# Nanobody design review: DUF3303 domain-containing protein

The target was a DUF3303 domain-containing protein from Sulfolobaceae.

Target sequence: MKVIVIHQWEDNQKDAVNNFFTQLIDMTKQKKLPKGMKLEKISIANDSKIAICEWDVDNLDLLMQAAKQFNISWKITPIVPQTLYEHKSFF

Starting nanobody, numbered sequentially along the chain: EVQLVESGGGLVQAGGSLRLSCAASGSTFGIYSMGWYRQAPGKQRVVVASIELFGDTTYSNSVKGRFTISRDNAKNTVYLQMNSLKPEDTAVYYCWLEDVRGKDYWGQGTQVTVSS

The predicted pose of the binder on its target:
């Protein structure tokens, strides 16, 4: 299932956020994420202090239990999206 | 650099319990696995239990059902609850960490002695 996680931080949390994303990318490359979790994309807007992670997971509870292990101190918002419109003209 | 501090070892009667703790400090970024090894006199150091960042645990057959490993990621601390202790559990217990890239870190060890 597709899950979007929105990260929002304050200036004093910037280093912790950077360390988290570095660790998350490293774990993805080393194939050390839990079975049934796939990180598909991270998009970051540093000026807005927002990042968006796109996940393919077996269930939301698996993702949320894994997220607890990172001891995240900034706001995270999980979203289970429904497609309202998609332009399907892909290369 | 990572520093490991073990505590909770000592002398206990057979059938008793001990709780080991190991706190990591310093550059603890990227720690993935935590656990315990033990070395009895004249023996090789062997795995007792390990726990991964997301909670998956592994136990040696000799301790299954008697020992419980846990971790507190906020404190970078791993615990080993040792119940129903036997004289054959007598060893030096070493805290062990592994980062996501496979680099190992070792504690200095804590003595556990189980008397009959």
């Amino acid at each position: 299932m597709k899950v979007i996680v929105i990260h929002q931080w304050e200036d004093n949390q910037k280093d912790a956020v950077n360390n988290f994303f570095t660790q998350l990318i490293d774990m993805t490359k080393q194939k050390k994420l839990p079975k049934g979790m796939k990180l598909e994309k991270i998009s970051i807007a540093n000026d807005s202090k927002i990042a968006i992670c796109e996940w393919d997971v077996d269930n939301l509870d698996l993702l949320m239990q894994a997220a607890k292990q990172f001891n995240i101190s900034w706001k995270i918002t999980p979203i289970v999206p429904q497609t309202l419109y998609e332009h399907k003209s892909f290369f | 650099e990572v520093q490991l501090v073990e505590s909770g070892g000592g002398l206990v009667q057979a059938g008793g319990s001990l709780r080991l703790s190991c706190a990591a400090s310093g550059s603890t970024f990227g720690i993935y696995s935590m656990g315990w090894y033990r070395q009895a006199p004249g023996k090789q150091r062997v795995v007792v239990a390990s726990i991964e960042l997301f909670g998956d645990t592994t136990y040696s057959n000799s301790v299954k059902g008697r020992f419980t490993i846990s971790r507190d990621n906020a404190k970078n601390t791993v615990y080993l609850q040792m119940n129903s202790l036997k004289p054959e559990d007598t060893a030096v217990y070493y805290c062990w960490l592994e980062d996501v890239r496979g680099k190992d870190y070792w504690g200095q060890g804590t003595q556990v002695t189980v008397s009959s």

All structures and outcomes here were computed rather than measured, so real binding may differ.

## CDR2 and the helical surface

The first step, F54G in the binder's CDR2, lowered predicted affinity. F54 had rested against target M27, A66, Q69 and F70 in the helices and L33 and P34 in a loop. With glycine, the model could no longer place the binder reliably. Removing the ring probably left this largely nonpolar patch uncovered, and the starting design remained the template.

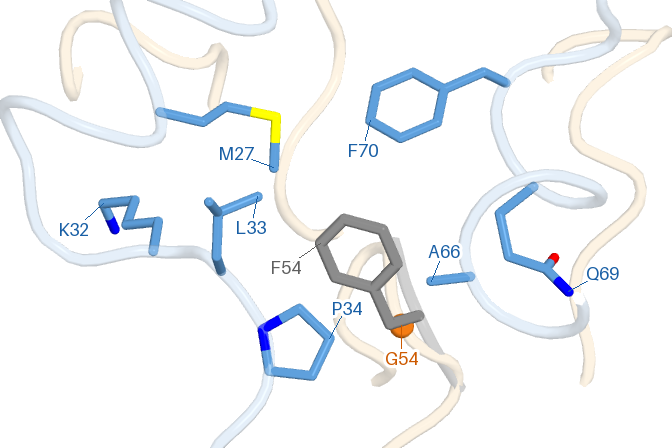
F54G is laid onto the earlier pose near target M27, L33, P34 and F70, with the old side chain gray, the new one orange and target residues blue. Only one of the repeated predictions is pictured each time, with dashes for its possible hydrogen bonds; the text follows the consensus of the predictions, so the two can differ.

In step 2, R101K in CDR3 left predicted affinity about level. Arginine had formed a salt bridge with D26 on a target helix, whereas lysine only grazed it. Either the retained positive charge was enough or the bridge contributed little. The template kept R101.

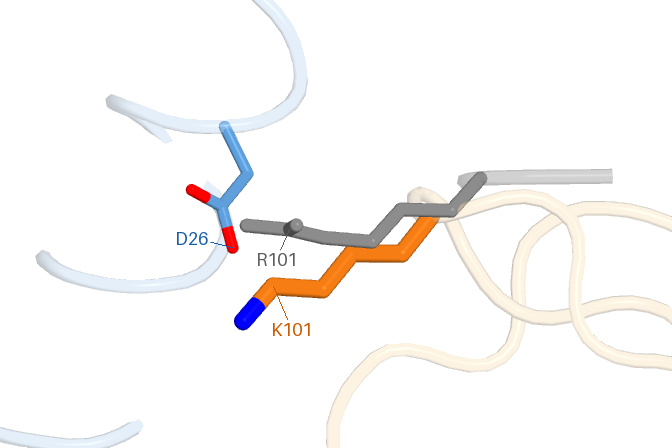
R101K is shown beside target D26.

## CDR1 and CDR2 around target M27

Predicted affinity fell with Y32I, the CDR1 swap in step 3. The binder's Y32 had lain against target M27 and K32 and hydrogen-bonded to the backbone of K32. The variant's position on the target was uncertain. Isoleucine is still hydrophobic, but it lacks the ring and the hydroxyl, and either loss could have mattered.

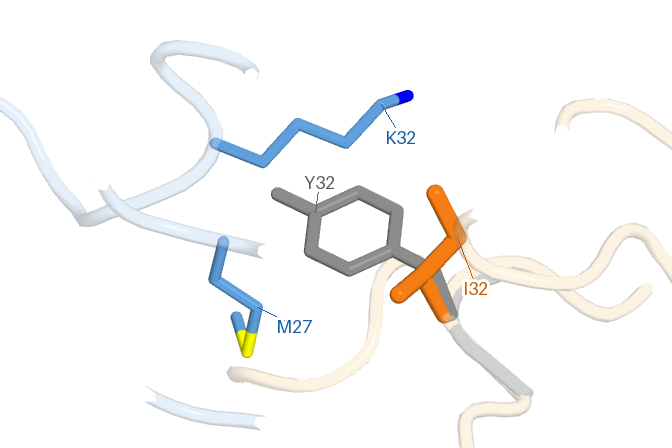
Y32I is laid onto the earlier pose beside target M27 and K32.

Step 4 tried G30A in CDR1, and predicted affinity dropped. The glycine had only brushed target Q23, and the alanine variant gave no dependable pose. So faint a contact does not explain the result, though the loop may need glycine's backbone freedom or lack room for a methyl group.

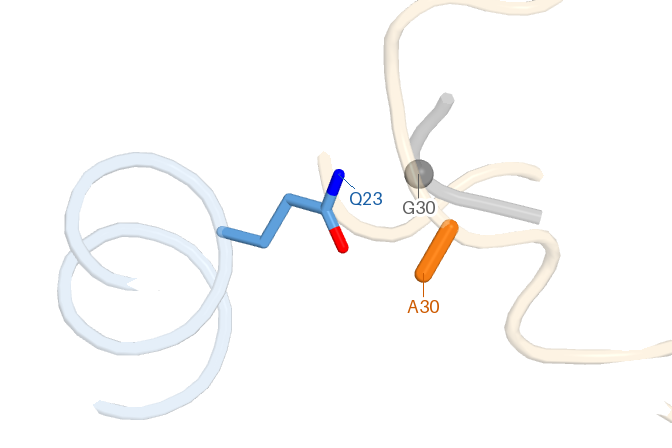
G30A is shown next to target Q23.

F54M, in step 5, also reduced predicted affinity. The contacts of F54, stretching from target M27 and P34 to F70, gave way to an unresolved binding mode. Methionine is large and nonpolar but flexible, which suggested that the patch preferred a broad, rigid ring.

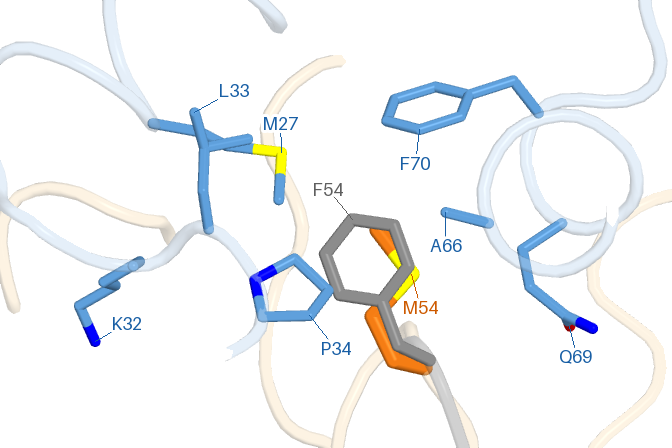
F54M is shown among target M27, L33, P34, A66, Q69 and F70.

With F29S in step 6, predicted affinity hardly moved. F29 in CDR1 had leaned on target N19 and T22, while serine made only a glancing contact with N19. This ring, lying against polar residues, apparently contributed little. The swap was not kept.

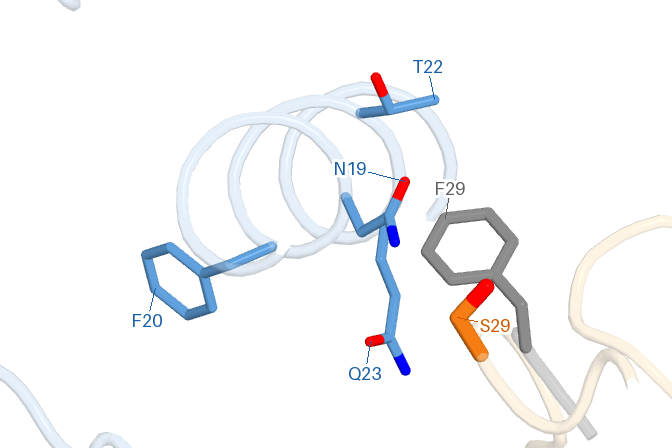
F29S is shown near target N19, F20, T22 and Q23.

Step 7, Y32L, brought a fall in predicted affinity. No trustworthy pose replaced the tyrosine's contacts with target M27 and K32. Leucine branches farther from the backbone than isoleucine, yet both fared worse than tyrosine. That pointed to a need for the ring, its hydrogen bond or both.

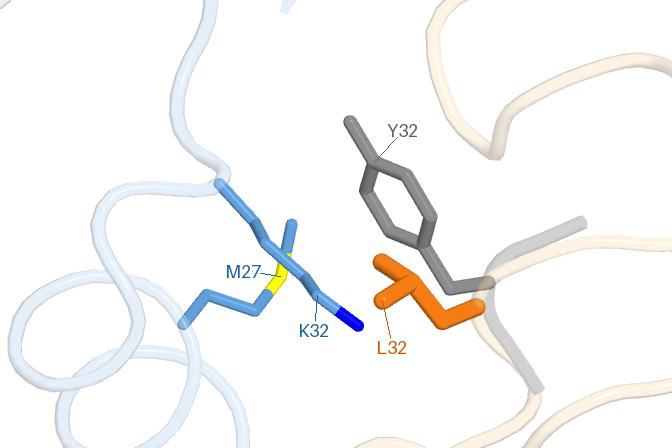
Y32L is shown beside target M27 and K32.

Predicted affinity declined again in step 8, with F54D. The model could not settle on a complex once aspartate replaced the ring. A short, charged side chain would cover little of target M27, L33, P34 and F70, and would be costly to bury among them.

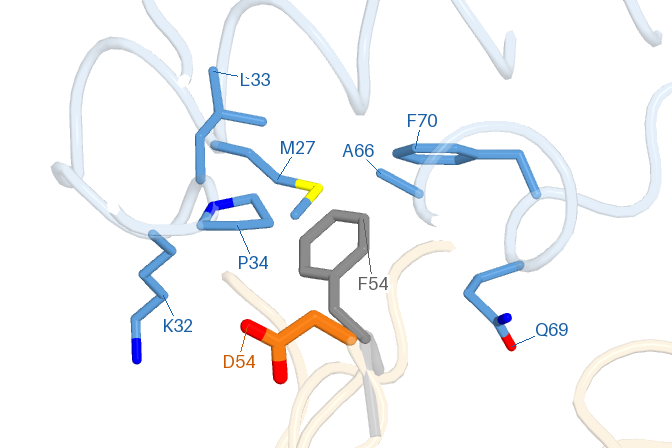
F54D is laid onto the earlier pose near target M27, L33, P34 and F70.

## The CDR loops around target N19, K32 and P34

Step 9 combined F29Y/G102N, and predicted affinity rose. In CDR1, Y29 kept the contact with target N19 but not the one with T22. In CDR3, G102 had made no consistent contact, whereas N102 hydrogen-bonded to target K32. An amide is a plausible partner for that lysine, but neither swap was tested alone, so the gain could not be assigned to either. The double variant became the template.

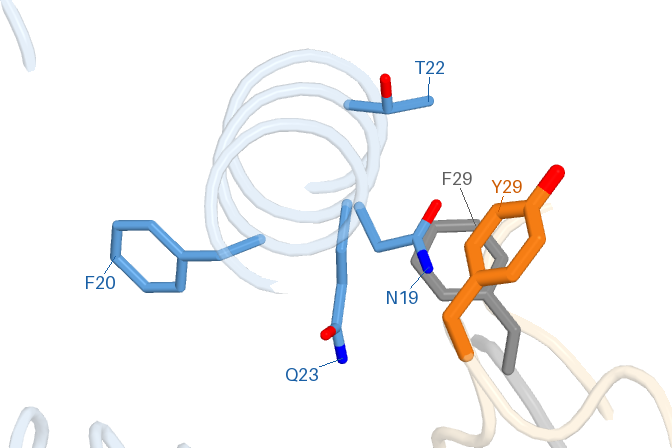
F29Y is shown near target N19, F20, T22 and Q23.

F54N, in step 10, sent predicted affinity far below that of the new template. The ring's contacts with the patch around target M27, L33 and F70 were replaced by another uncertain pose. Asparagine is neutral, so charge alone was unlikely to explain the aspartate result. All the replacements tried here lacked a large aromatic surface.

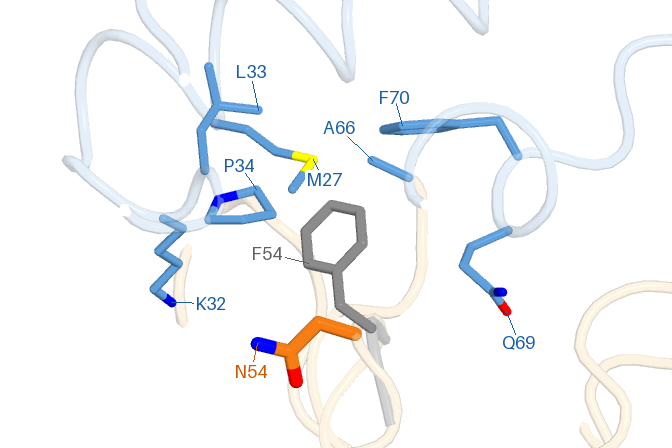
F54N is laid onto the earlier pose near target M27, L33, P34 and F70.

In step 11, the CDR3 swap E98L lowered predicted affinity. E98 had formed a salt bridge with target K32 in the template, and the leucine variant could not be positioned with confidence. Leucine cannot pair with a charge, but it may also have disturbed the loop, so this did not prove that the bridge was needed.

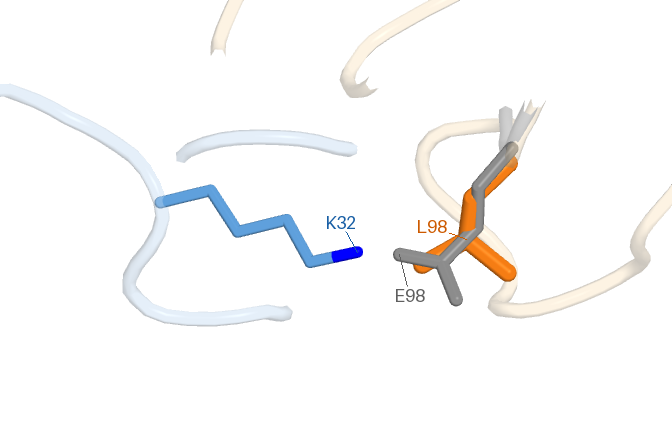
E98L is shown beside target K32.

## CDR2 between target M27 and F70

Predicted affinity went up with L53F in step 12. Like the leucine, F53 sat against target M27, Q69 and F70. Elsewhere, binder Y29 lost its contact with target N19, and binder framework residues N73 and A74 lost backbone hydrogen bonds to target N71. The ring probably fitted the methionine and phenylalanine well enough to outweigh those losses. F53 joined the template.

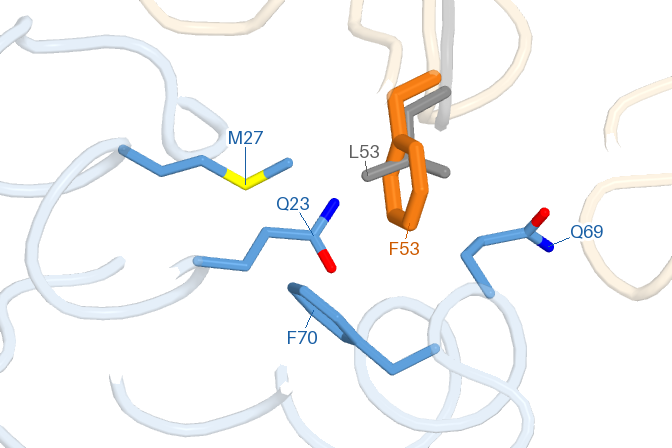
L53F is shown among target Q23, M27, Q69 and F70.

Step 13 changed the same position, F53M, and predicted affinity fell sharply. Methionine still reached target M27, Q69 and F70, and binder N102 even gained a hydrogen bond to target Q30. The contacts alone did not account for the drop. As at position 54, a flexible chain may have been a poor substitute for a flat ring.

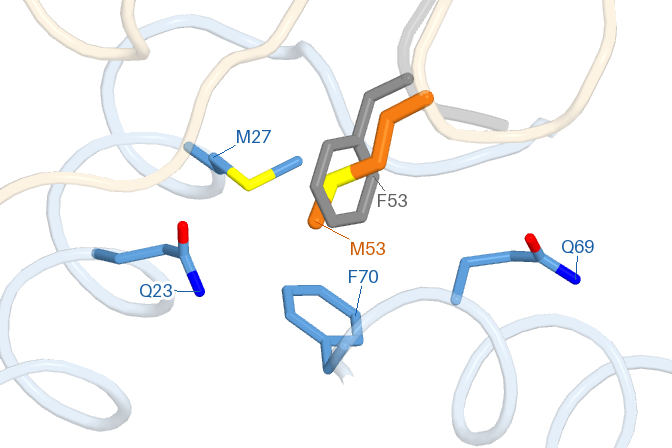
F53M is shown among target Q23, M27, Q69 and F70.

## CDR3 and CDR2 along target Q23 to K32

D99T, in step 14, produced a large rise in predicted affinity and was carried into the template. Both aspartate and threonine only skimmed target K32, so the visible changes lay with their CDR3 neighbours. Binder V100 gained a contact with target Q30, while binder E98 lost its salt bridge with K32. Threonine may have reshaped the loop, or removed an unfavorable negative charge from a loop facing target D26. The E98 bridge was evidently dispensable in this setting.

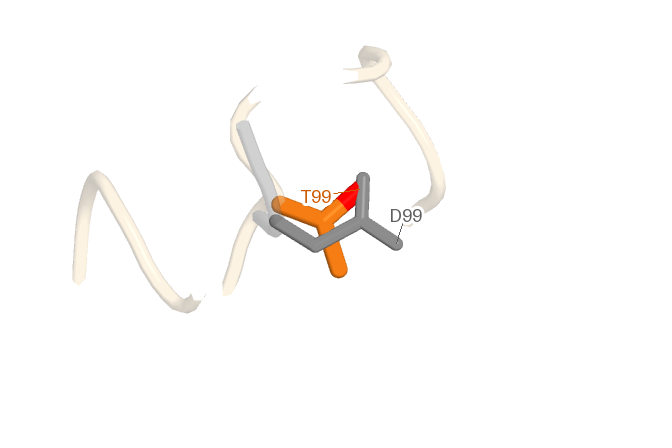
D99T is shown with no target residue close enough to be drawn.

Predicted affinity dropped steeply in step 15, with V100H. Valine had nestled against target D26, M27 and Q30, with a backbone hydrogen bond to K32. Histidine retained D26 and M27 but lost both Q30 and the hydrogen bond. Its larger, more polar ring probably kept CDR3 from sitting as closely, so an aromatic side chain was no general remedy on this surface.

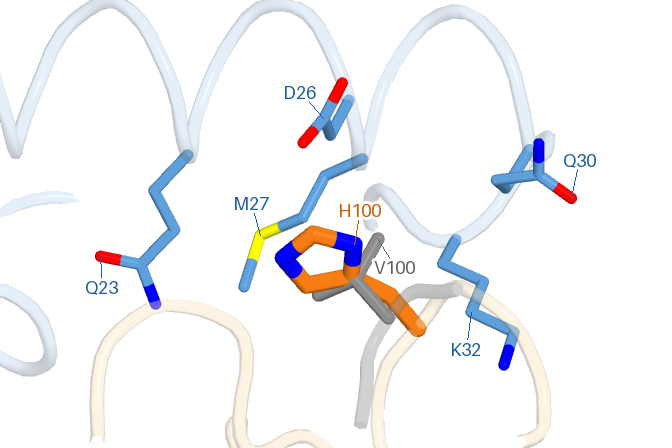
V100H is shown near target Q23, D26, M27, Q30 and K32.

Step 16, F53V, caused a large fall in predicted affinity. In this template, F53 had spanned target Q23, M27, Q69 and F70, but valine made only marginal contact with M27 and Q69. Binder F54 also lost its contact with target Q69, and binder A74 its contact with target N71. Valine seemed too short to fill the site, loosening the neighbouring interface as well.

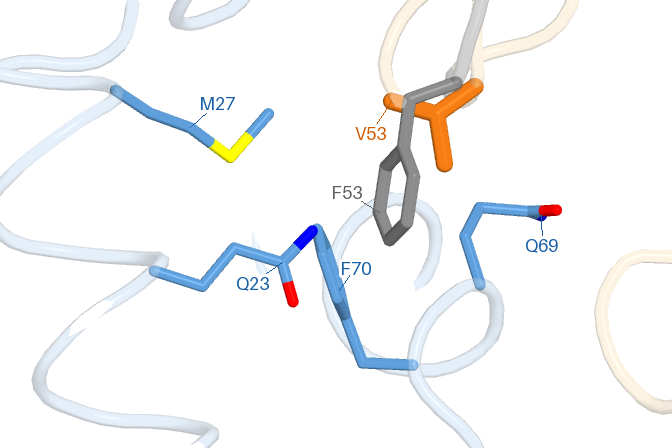
F53V is shown among target Q23, M27, Q69 and F70.

## The whole interface

The best design was the template from step 14, carrying F29Y/L53F/D99T/G102N. Its predicted affinity was far above that of the starting nanobody, although the modelled interface was only moderately confident.

Final sequence: EVQLVESGGGLVQAGGSLRLSCAASGSTYGIYSMGWYRQAPGKQRVVVASIEFFGDTTYSNSVKGRFTISRDNAKNTVYLQMNSLKPEDTAVYYCWLETVRNKDYWGQGTQVTVSS

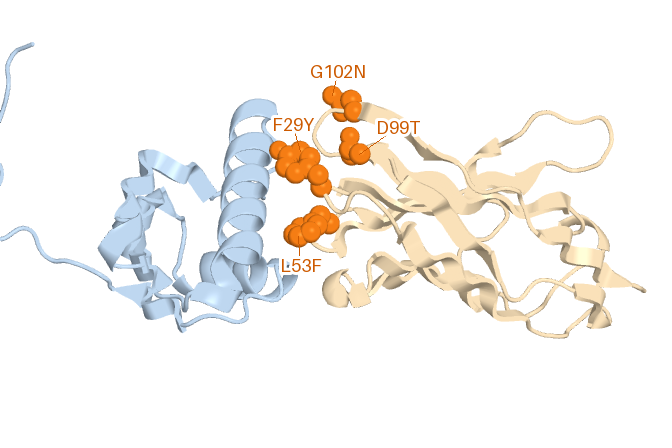
The final complex is shown with the target pale blue, the binder pale orange and the side chains that differ from the start as orange spheres.

The predictions favored aromatic coverage of target M27 and its surroundings. Binder F53 lay against target Q23, M27, Q69 and F70, and F54 extended that coverage to L33, P34 and A66. Binder Y32 added a ring beside M27 and a hydrogen bond to the backbone of target K32. Framework N73 hydrogen-bonded to target Q69 and A74 touched N71, but neither was varied.

In CDR3, the predictions favored compact, nonpolar V100 against target D26, M27 and Q30, with threonine rather than aspartate at position 99. Position 101 accepted either arginine or lysine opposite D26. N102 offered a hydrogen bond to target K32, though its separate value remained unknown, and position 29 appeared tolerant.

The swaps to avoid, by these predictions, were nonaromatic side chains at binder positions 32, 53 and 54, alanine at 30, leucine at 98 and histidine at 100. Close fit around target M27 appeared to matter more than keeping any particular salt bridge.